User: The target is 6-carboxy-5,6,7,8-tetrahydropterin synthase from Macrococcus: MTKFTDITAPQNFKIYDSCPLLKLKFEFNAHCRIFFTVDKYKDLSHHHYAFYLTVSSPINHMGLGVDFFEVEKIYTTYLAPKLNDQLLNHTLPEMNMTAENIAYWLWQQFEQYLPSDVDIETLELFEAPTHSVILNRQIMNE

The starting design is a minibinder of 66 residues: SYELKEIADANKKKIIETYPGEESIRLTVLMKKLYYDEKLFKEFIKNSKNFDDLFEKVVKYNKERQ

How does it sit on the target?

Advisor: All structures and binding effects described here are computed predictions, not laboratory measurements. Two binder helices meet the end of a target helix and the loop and strand that follow it.

On binder helix 1, Lys5 rests against target Asp117, Asp9 hydrogen-bonds to Ser116, Lys12 bonds to the backbone of Gln112 and Leu114, and Ile16 lies against Gln112 and Tyr113. On helix 2, Ser24 hydrogen-bonds to target Gln112, which Ile25 also touches. Binder Lys32 bonds to the backbone of target Val118 and forms a salt bridge with Asp119. Binder Tyr35 covers target Ser116 and Asp117, while Tyr36 leans on Asp119 and hydrogen-bonds to it.

User: What does Thr28→Ser do in the binder?

Advisor: It ranks worse, so the starting design remains the current lead. Thr28, on helix 2, only grazes target Gln112, yet with serine the binder cannot be placed reliably. So faint a contact does not explain the cost of losing a methyl group.

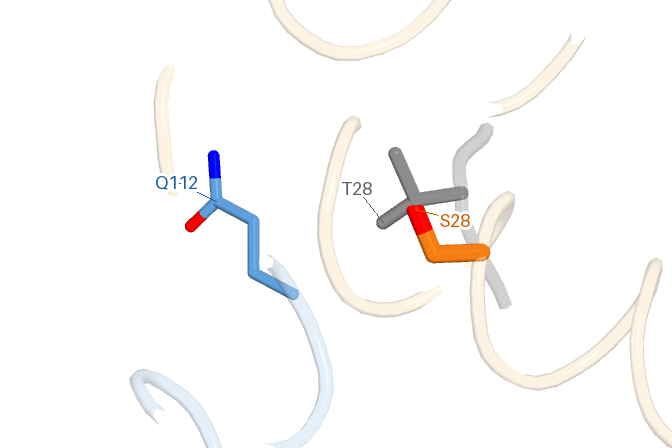
Thr28→Ser beside target Gln112, with the old side chain in gray, the new one in orange and the target in blue. Throughout, dashed lines are the polar contacts of just the one model drawn; the text follows the consensus of the predictions, so the two can differ.

User: What about Tyr36→Arg?

Advisor: The modelled interface improves, and this becomes the current lead. The tyrosine's hydrogen bond to target Asp119 gives way to a salt bridge, and binder Thr28 settles against target Gln112. Arginine also comes near the positive charge of target Arg137, but pairing with the aspartate apparently outweighs that repulsion.

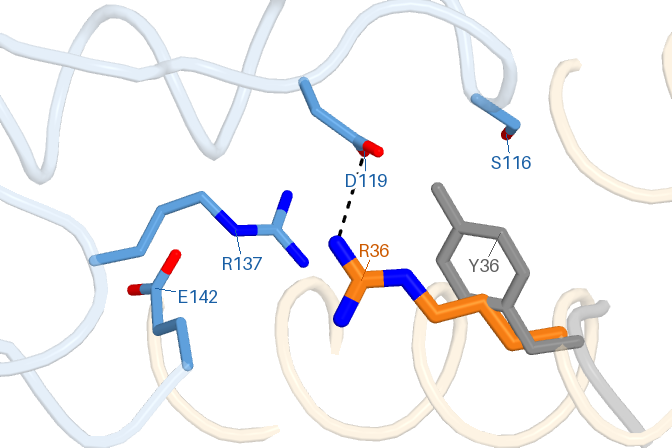
Tyr36→Arg with target Ser116, Asp119, Arg137 and Glu142.

User: How do Lys5→His and Ser24→Tyr fare together?

Advisor: They rank far worse, and neither is kept. Lys5 lies against target Asp117 and Ser24 bonds to Gln112, whereas the variant has no dependable docking arrangement. Histidine may give up a useful charge near the aspartate, or tyrosine may crowd the glutamine, but this step cannot separate the two.

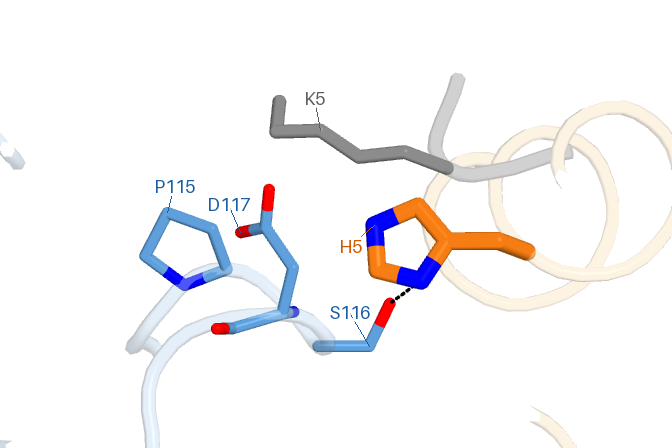
Lys5→His with target Pro115, Ser116 and Asp117.

User: And Ser24→Asn alone?

Advisor: That substitution is predicted to destabilize the complex, so Ser24 stays. Asparagine still hydrogen-bonds to target Gln112, but binder Lys32 loses a salt bridge to target Glu111 that the current lead has. Fitting in the longer side chain may shift helix 2.

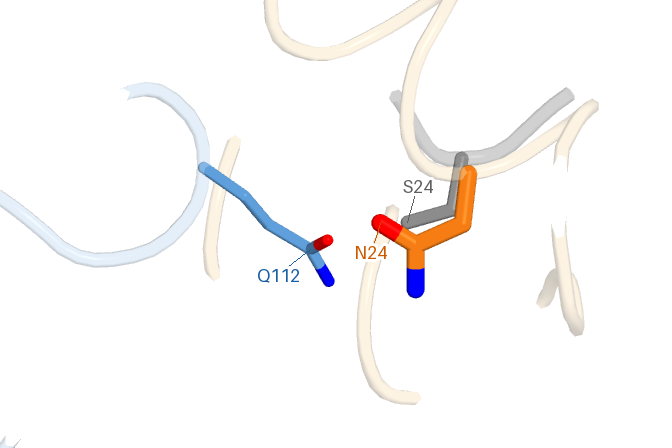
Ser24→Asn beside target Gln112.

User: What happens with Val29→Tyr?

Advisor: It is predicted to be advantageous and is carried forward. Valine at this helix 2 position hardly reaches target Glu111. Tyrosine extends to Glu142 and hydrogen-bonds to the backbone of Asn141, so its length and polar tip seem to bring the target's C-terminal end into the interface.

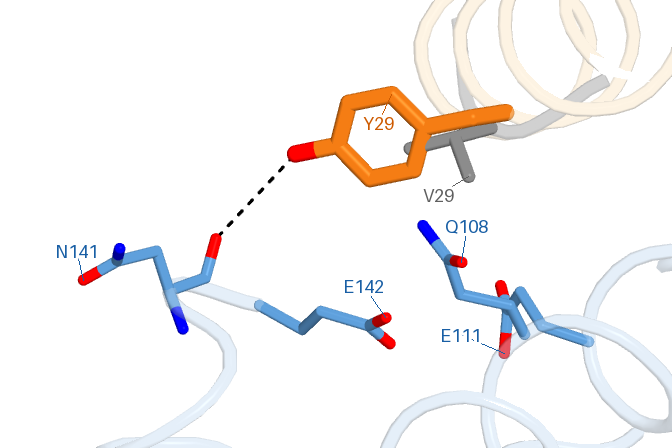
Val29→Tyr with target Gln108, Glu111, Asn141 and Glu142.

User: What comes of pairing Ile16→Arg with Ile25→Tyr?

Advisor: The pair ranks better, and both join the current lead. Arg16 preserves the isoleucine's contacts with target Gln112 and Tyr113 and adds a hydrogen bond to the Gln112 backbone. Ile25 by now touches target Gln108, whereas Tyr25 spreads across Trp107, Gln108, Glu111 and Gln112 and hydrogen-bonds to Glu142.

Elsewhere, binder Glu22 gains a bond to target Tyr104 and binder Tyr29 meets Glu111, while Lys12 releases the Gln112 backbone. Both new residues combine packing surface with hydrogen bonding, which plausibly suits this largely polar helix, but this step credits neither individually.

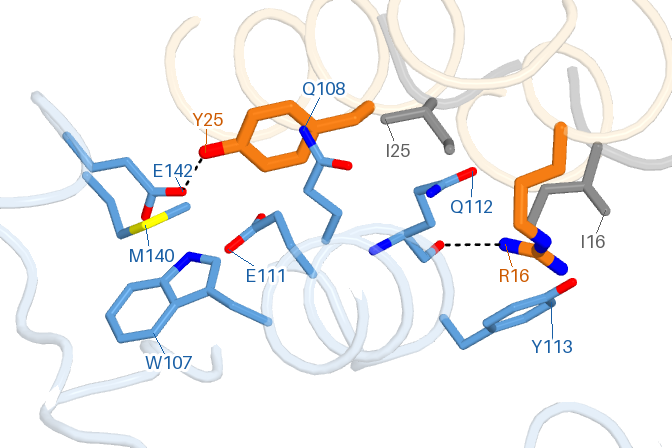
Ile25→Tyr and Ile16→Arg with target Trp107, Gln108, Glu111, Gln112, Tyr113 and Glu142.

User: What does Tyr25→Ala do?

Advisor: The modelled interface deteriorates sharply, and Tyr25 is retained. Alanine touches only target Gln112, giving up Trp107, Gln108, Glu111 and the bond to Glu142. Binder Glu22 loses target Tyr104, and binder Tyr29 leaves Glu111, though it regains its bond to the Asn141 backbone. This suggests that the ring at 25 is an anchor that also positions its neighbours.

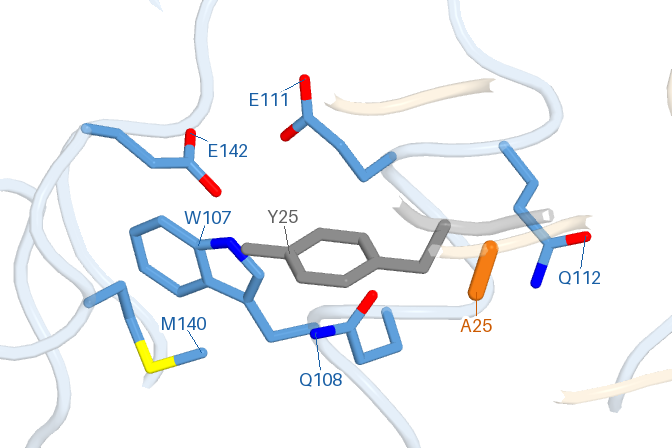
Tyr25→Ala with target Trp107, Gln108, Glu111, Gln112, Met140 and Glu142.

User: And Tyr29→Asn?

Advisor: It ranks worse and is dropped. Tyrosine lies against both target Glu111 and Glu142, but asparagine reaches only Glu142. A new contact between binder Lys12 and target Ser116 apparently cannot make up for the ring's broader surface.

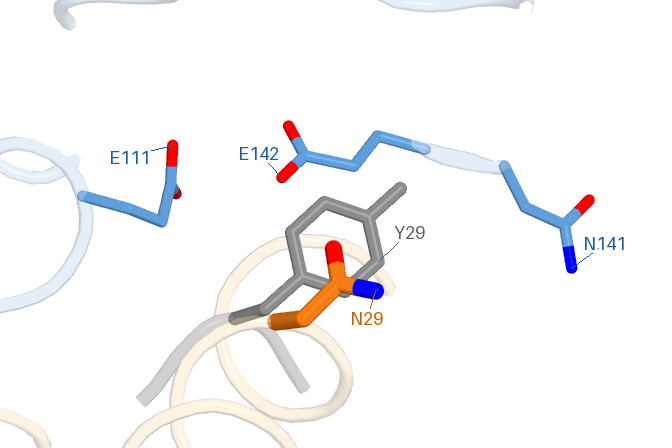
Tyr29→Asn with target Glu111, Asn141 and Glu142.

User: How does Glu22→Asp compare with the current lead?

Advisor: It is predicted to be damaging, so Glu22 stays. From helix 2, glutamate hydrogen-bonds to target Tyr104 and Gln108, while aspartate holds only Gln108. Binder Arg16 and Tyr25 also lose their packing against target Gln112, and Tyr29 against Glu111, although Lys12 picks up Ser116. Since the charge is unchanged, shorter reach is the likely cause.

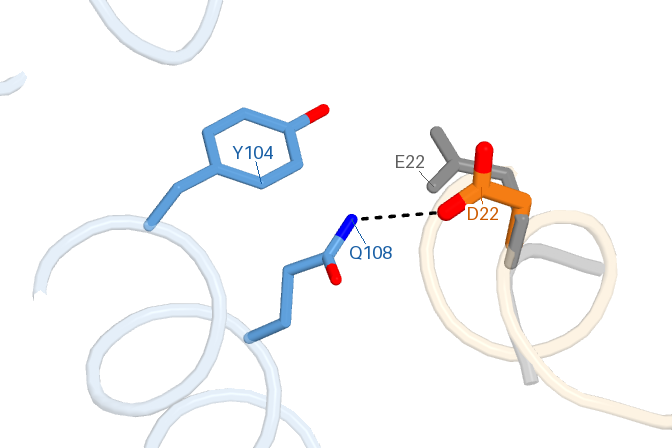
Glu22→Asp with target Tyr104 and Gln108.

User: What about Arg16→Asn together with Tyr29→Phe?

Advisor: This step ranks worse, leaving the current lead unchanged. Asn16 keeps the bond to the target Gln112 backbone and the contact with Tyr113, and trades packing against Gln112 for another hydrogen bond. Phe29 retains target Glu142 but not Glu111, and binder Glu22 loses its bond to Tyr104. The cost could lie in the shorter side chain at 16, the missing hydroxyl at 29, or both.

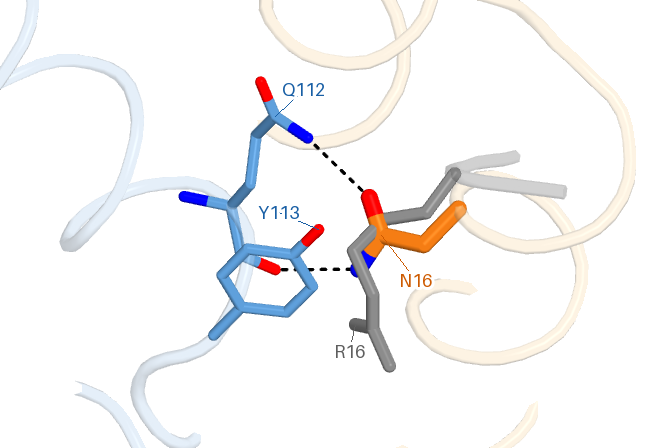
Arg16→Asn with target Gln112 and Tyr113.

User: What is the effect of Arg36→Leu?

Advisor: It is predicted to destabilize the complex greatly and is discarded. In the current lead, Arg36 pairs with target Asp119 and bonds to the Ser116 backbone. Leucine can do neither and finds no lasting contact. Binder Tyr25 also loses target Gln112 and Glu142, and Tyr29 exchanges Glu111 for Asn141. Binder Lys32 takes up a bond to the Ser116 backbone, seemingly too little to compensate.

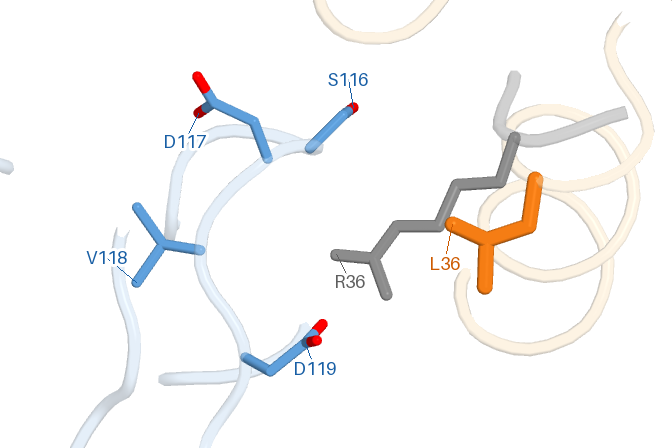
Arg36→Leu with target Ser116, Asp117, Val118 and Asp119.

User: And Arg36→Lys?

Advisor: Lysine ranks worse, so arginine stays. The salt bridge to target Asp119 survives, but the Ser116 backbone bond goes, and the charge sits near target Arg137. Binder Asp9 and Lys12 gain contacts with target Ser116, while Tyr25 loses its bond to Glu142 and Tyr29 swaps Glu111 for Asn141. Charge appears to be only part of the role, as arginine's branched tip can serve several partners at once.

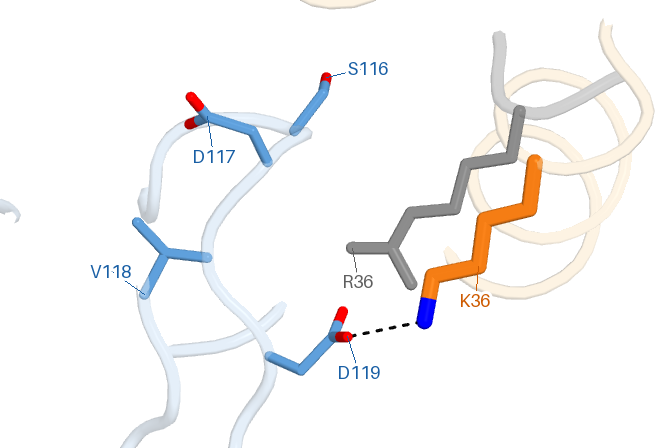
Arg36→Lys with target Ser116, Asp117, Val118 and Asp119.

User: What does Thr28→Ser do on the current lead?

Advisor: Here the modelled interface improves, and Ser28 is adopted. Either residue rests against target Gln112, but with serine, binder Lys12 gains a salt bridge to target Glu111 while binder Glu22 loses its bond to Tyr104. The same substitution ranks worse in the starting design, and the local contact does not explain the reversal. Perhaps the residues added since then hold the binder well enough to allow a useful adjustment.

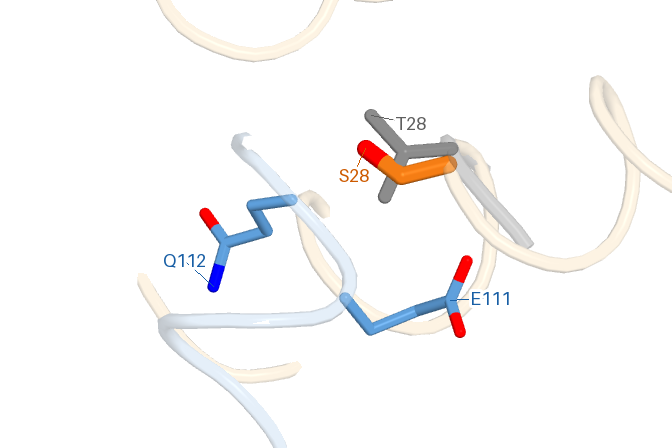
Thr28→Ser with target Glu111 and Gln112.

User: How does Ala8→Ser fare?

Advisor: It is predicted to be severely damaging, and Ala8 remains. This helix 1 alanine just brushes target Ser116, and serine forms a hydrogen bond with it. However, binder Lys12 loses its salt bridge to target Glu111, and both Tyr25 and Tyr29 lose hold of Glu142. The new bond may draw the binder away from more valuable contacts.

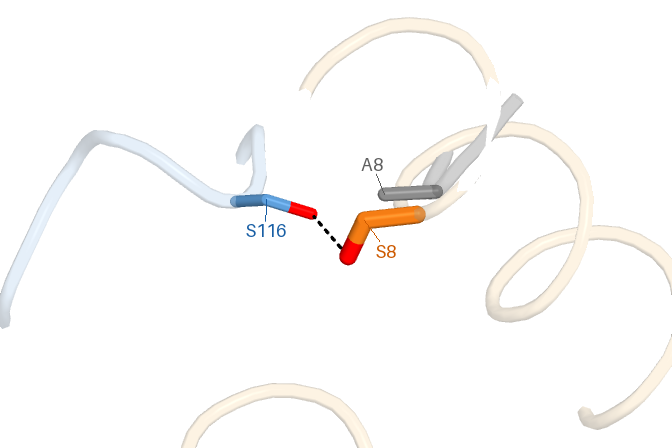
Ala8→Ser beside target Ser116.

User: What about Lys32→Asn?

Advisor: The modelled interface deteriorates, so Lys32 is kept. Lysine bridges target Glu111 and Asp119, touches Ser116 and bonds to the Val118 backbone. The shorter, neutral asparagine only hydrogen-bonds to Glu111. Binder Asp9 and Lys12 gain contacts with target Ser116 and Glu22 regains Tyr104, but the Lys12 salt bridge and the links from Tyr25 and Tyr29 to Glu142 disappear. A long, positive side chain seems to suit the space between the target's acidic residues.

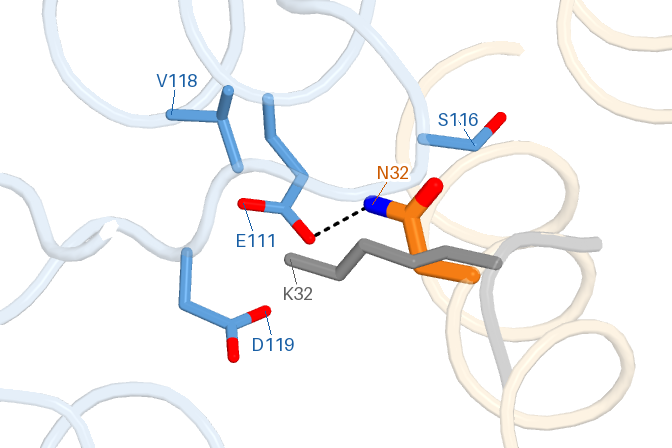
Lys32→Asn with target Glu111, Ser116, Val118 and Asp119.

User: And Arg36→Val?

Advisor: It ranks far worse and is not adopted. Where arginine engages target Ser116 and Asp119, valine leaves the binder without a trustworthy placement. As with leucine, a nonpolar side chain probably has little to offer these polar partners.

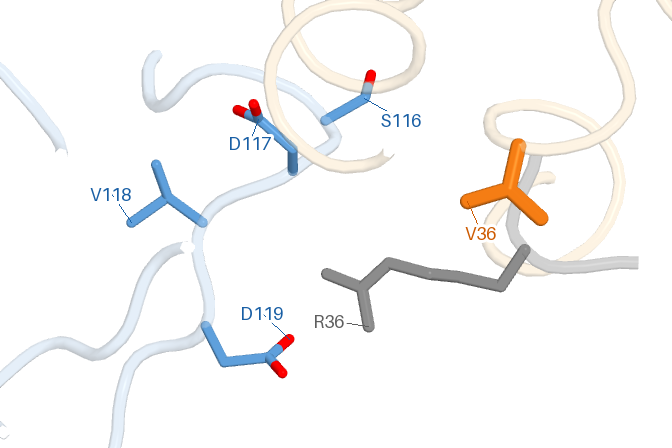
Arg36→Val laid onto the earlier design's pose, with target Ser116, Asp117, Val118 and Asp119.

User: Which design is best overall?

Advisor: It carries Ile16→Arg, Ile25→Tyr, Thr28→Ser, Val29→Tyr and Tyr36→Arg. It ranks far better than the start, and its interface is predicted with confidence.

Its sequence is: SYELKEIADANKKKIRETYPGEESYRLSYLMKKLYRDEKLFKEFIKNSKNFDDLFEKVVKYNKERQ

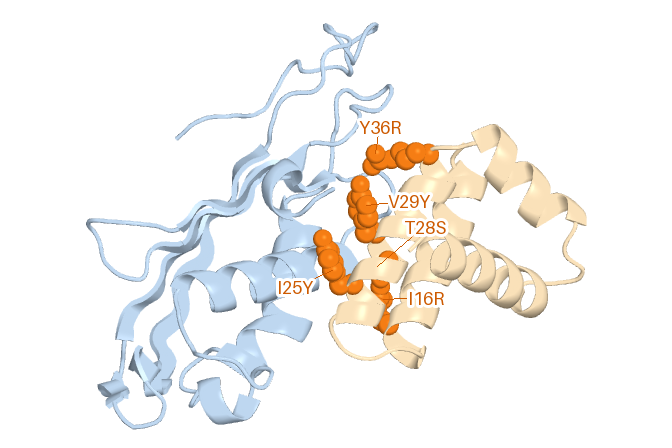
The whole final complex, with the target in pale blue, the binder in pale orange and the side chains that differ from the start as orange spheres.

User: What does this target want from a binder?

Advisor: The predictions favor long, positive side chains facing target Glu111, Asp119 and the nearby backbone. Binder Lys12, Lys32 and Arg36 each combine a salt bridge with backbone hydrogen bonding, and arginine ranks above lysine at 36. They also favor tyrosines at binder positions 25 and 29, spanning the target helix and Glu142.

Around this core, the preferred binder has glutamate's reach at 22 and small serines at 24 and 28 beside target Gln112, though the benefit of Ser28 depends on the surrounding sequence. Arg16 fits against target Gln112 and Tyr113, but its contribution is never isolated.

The predictions argue against nonpolar residues at 36, smaller side chains at 22, 25, 29 or 32, a larger one at 24, and serine in place of Ala8. They suggest judging any new hydrogen bond by what happens across the rest of the interface.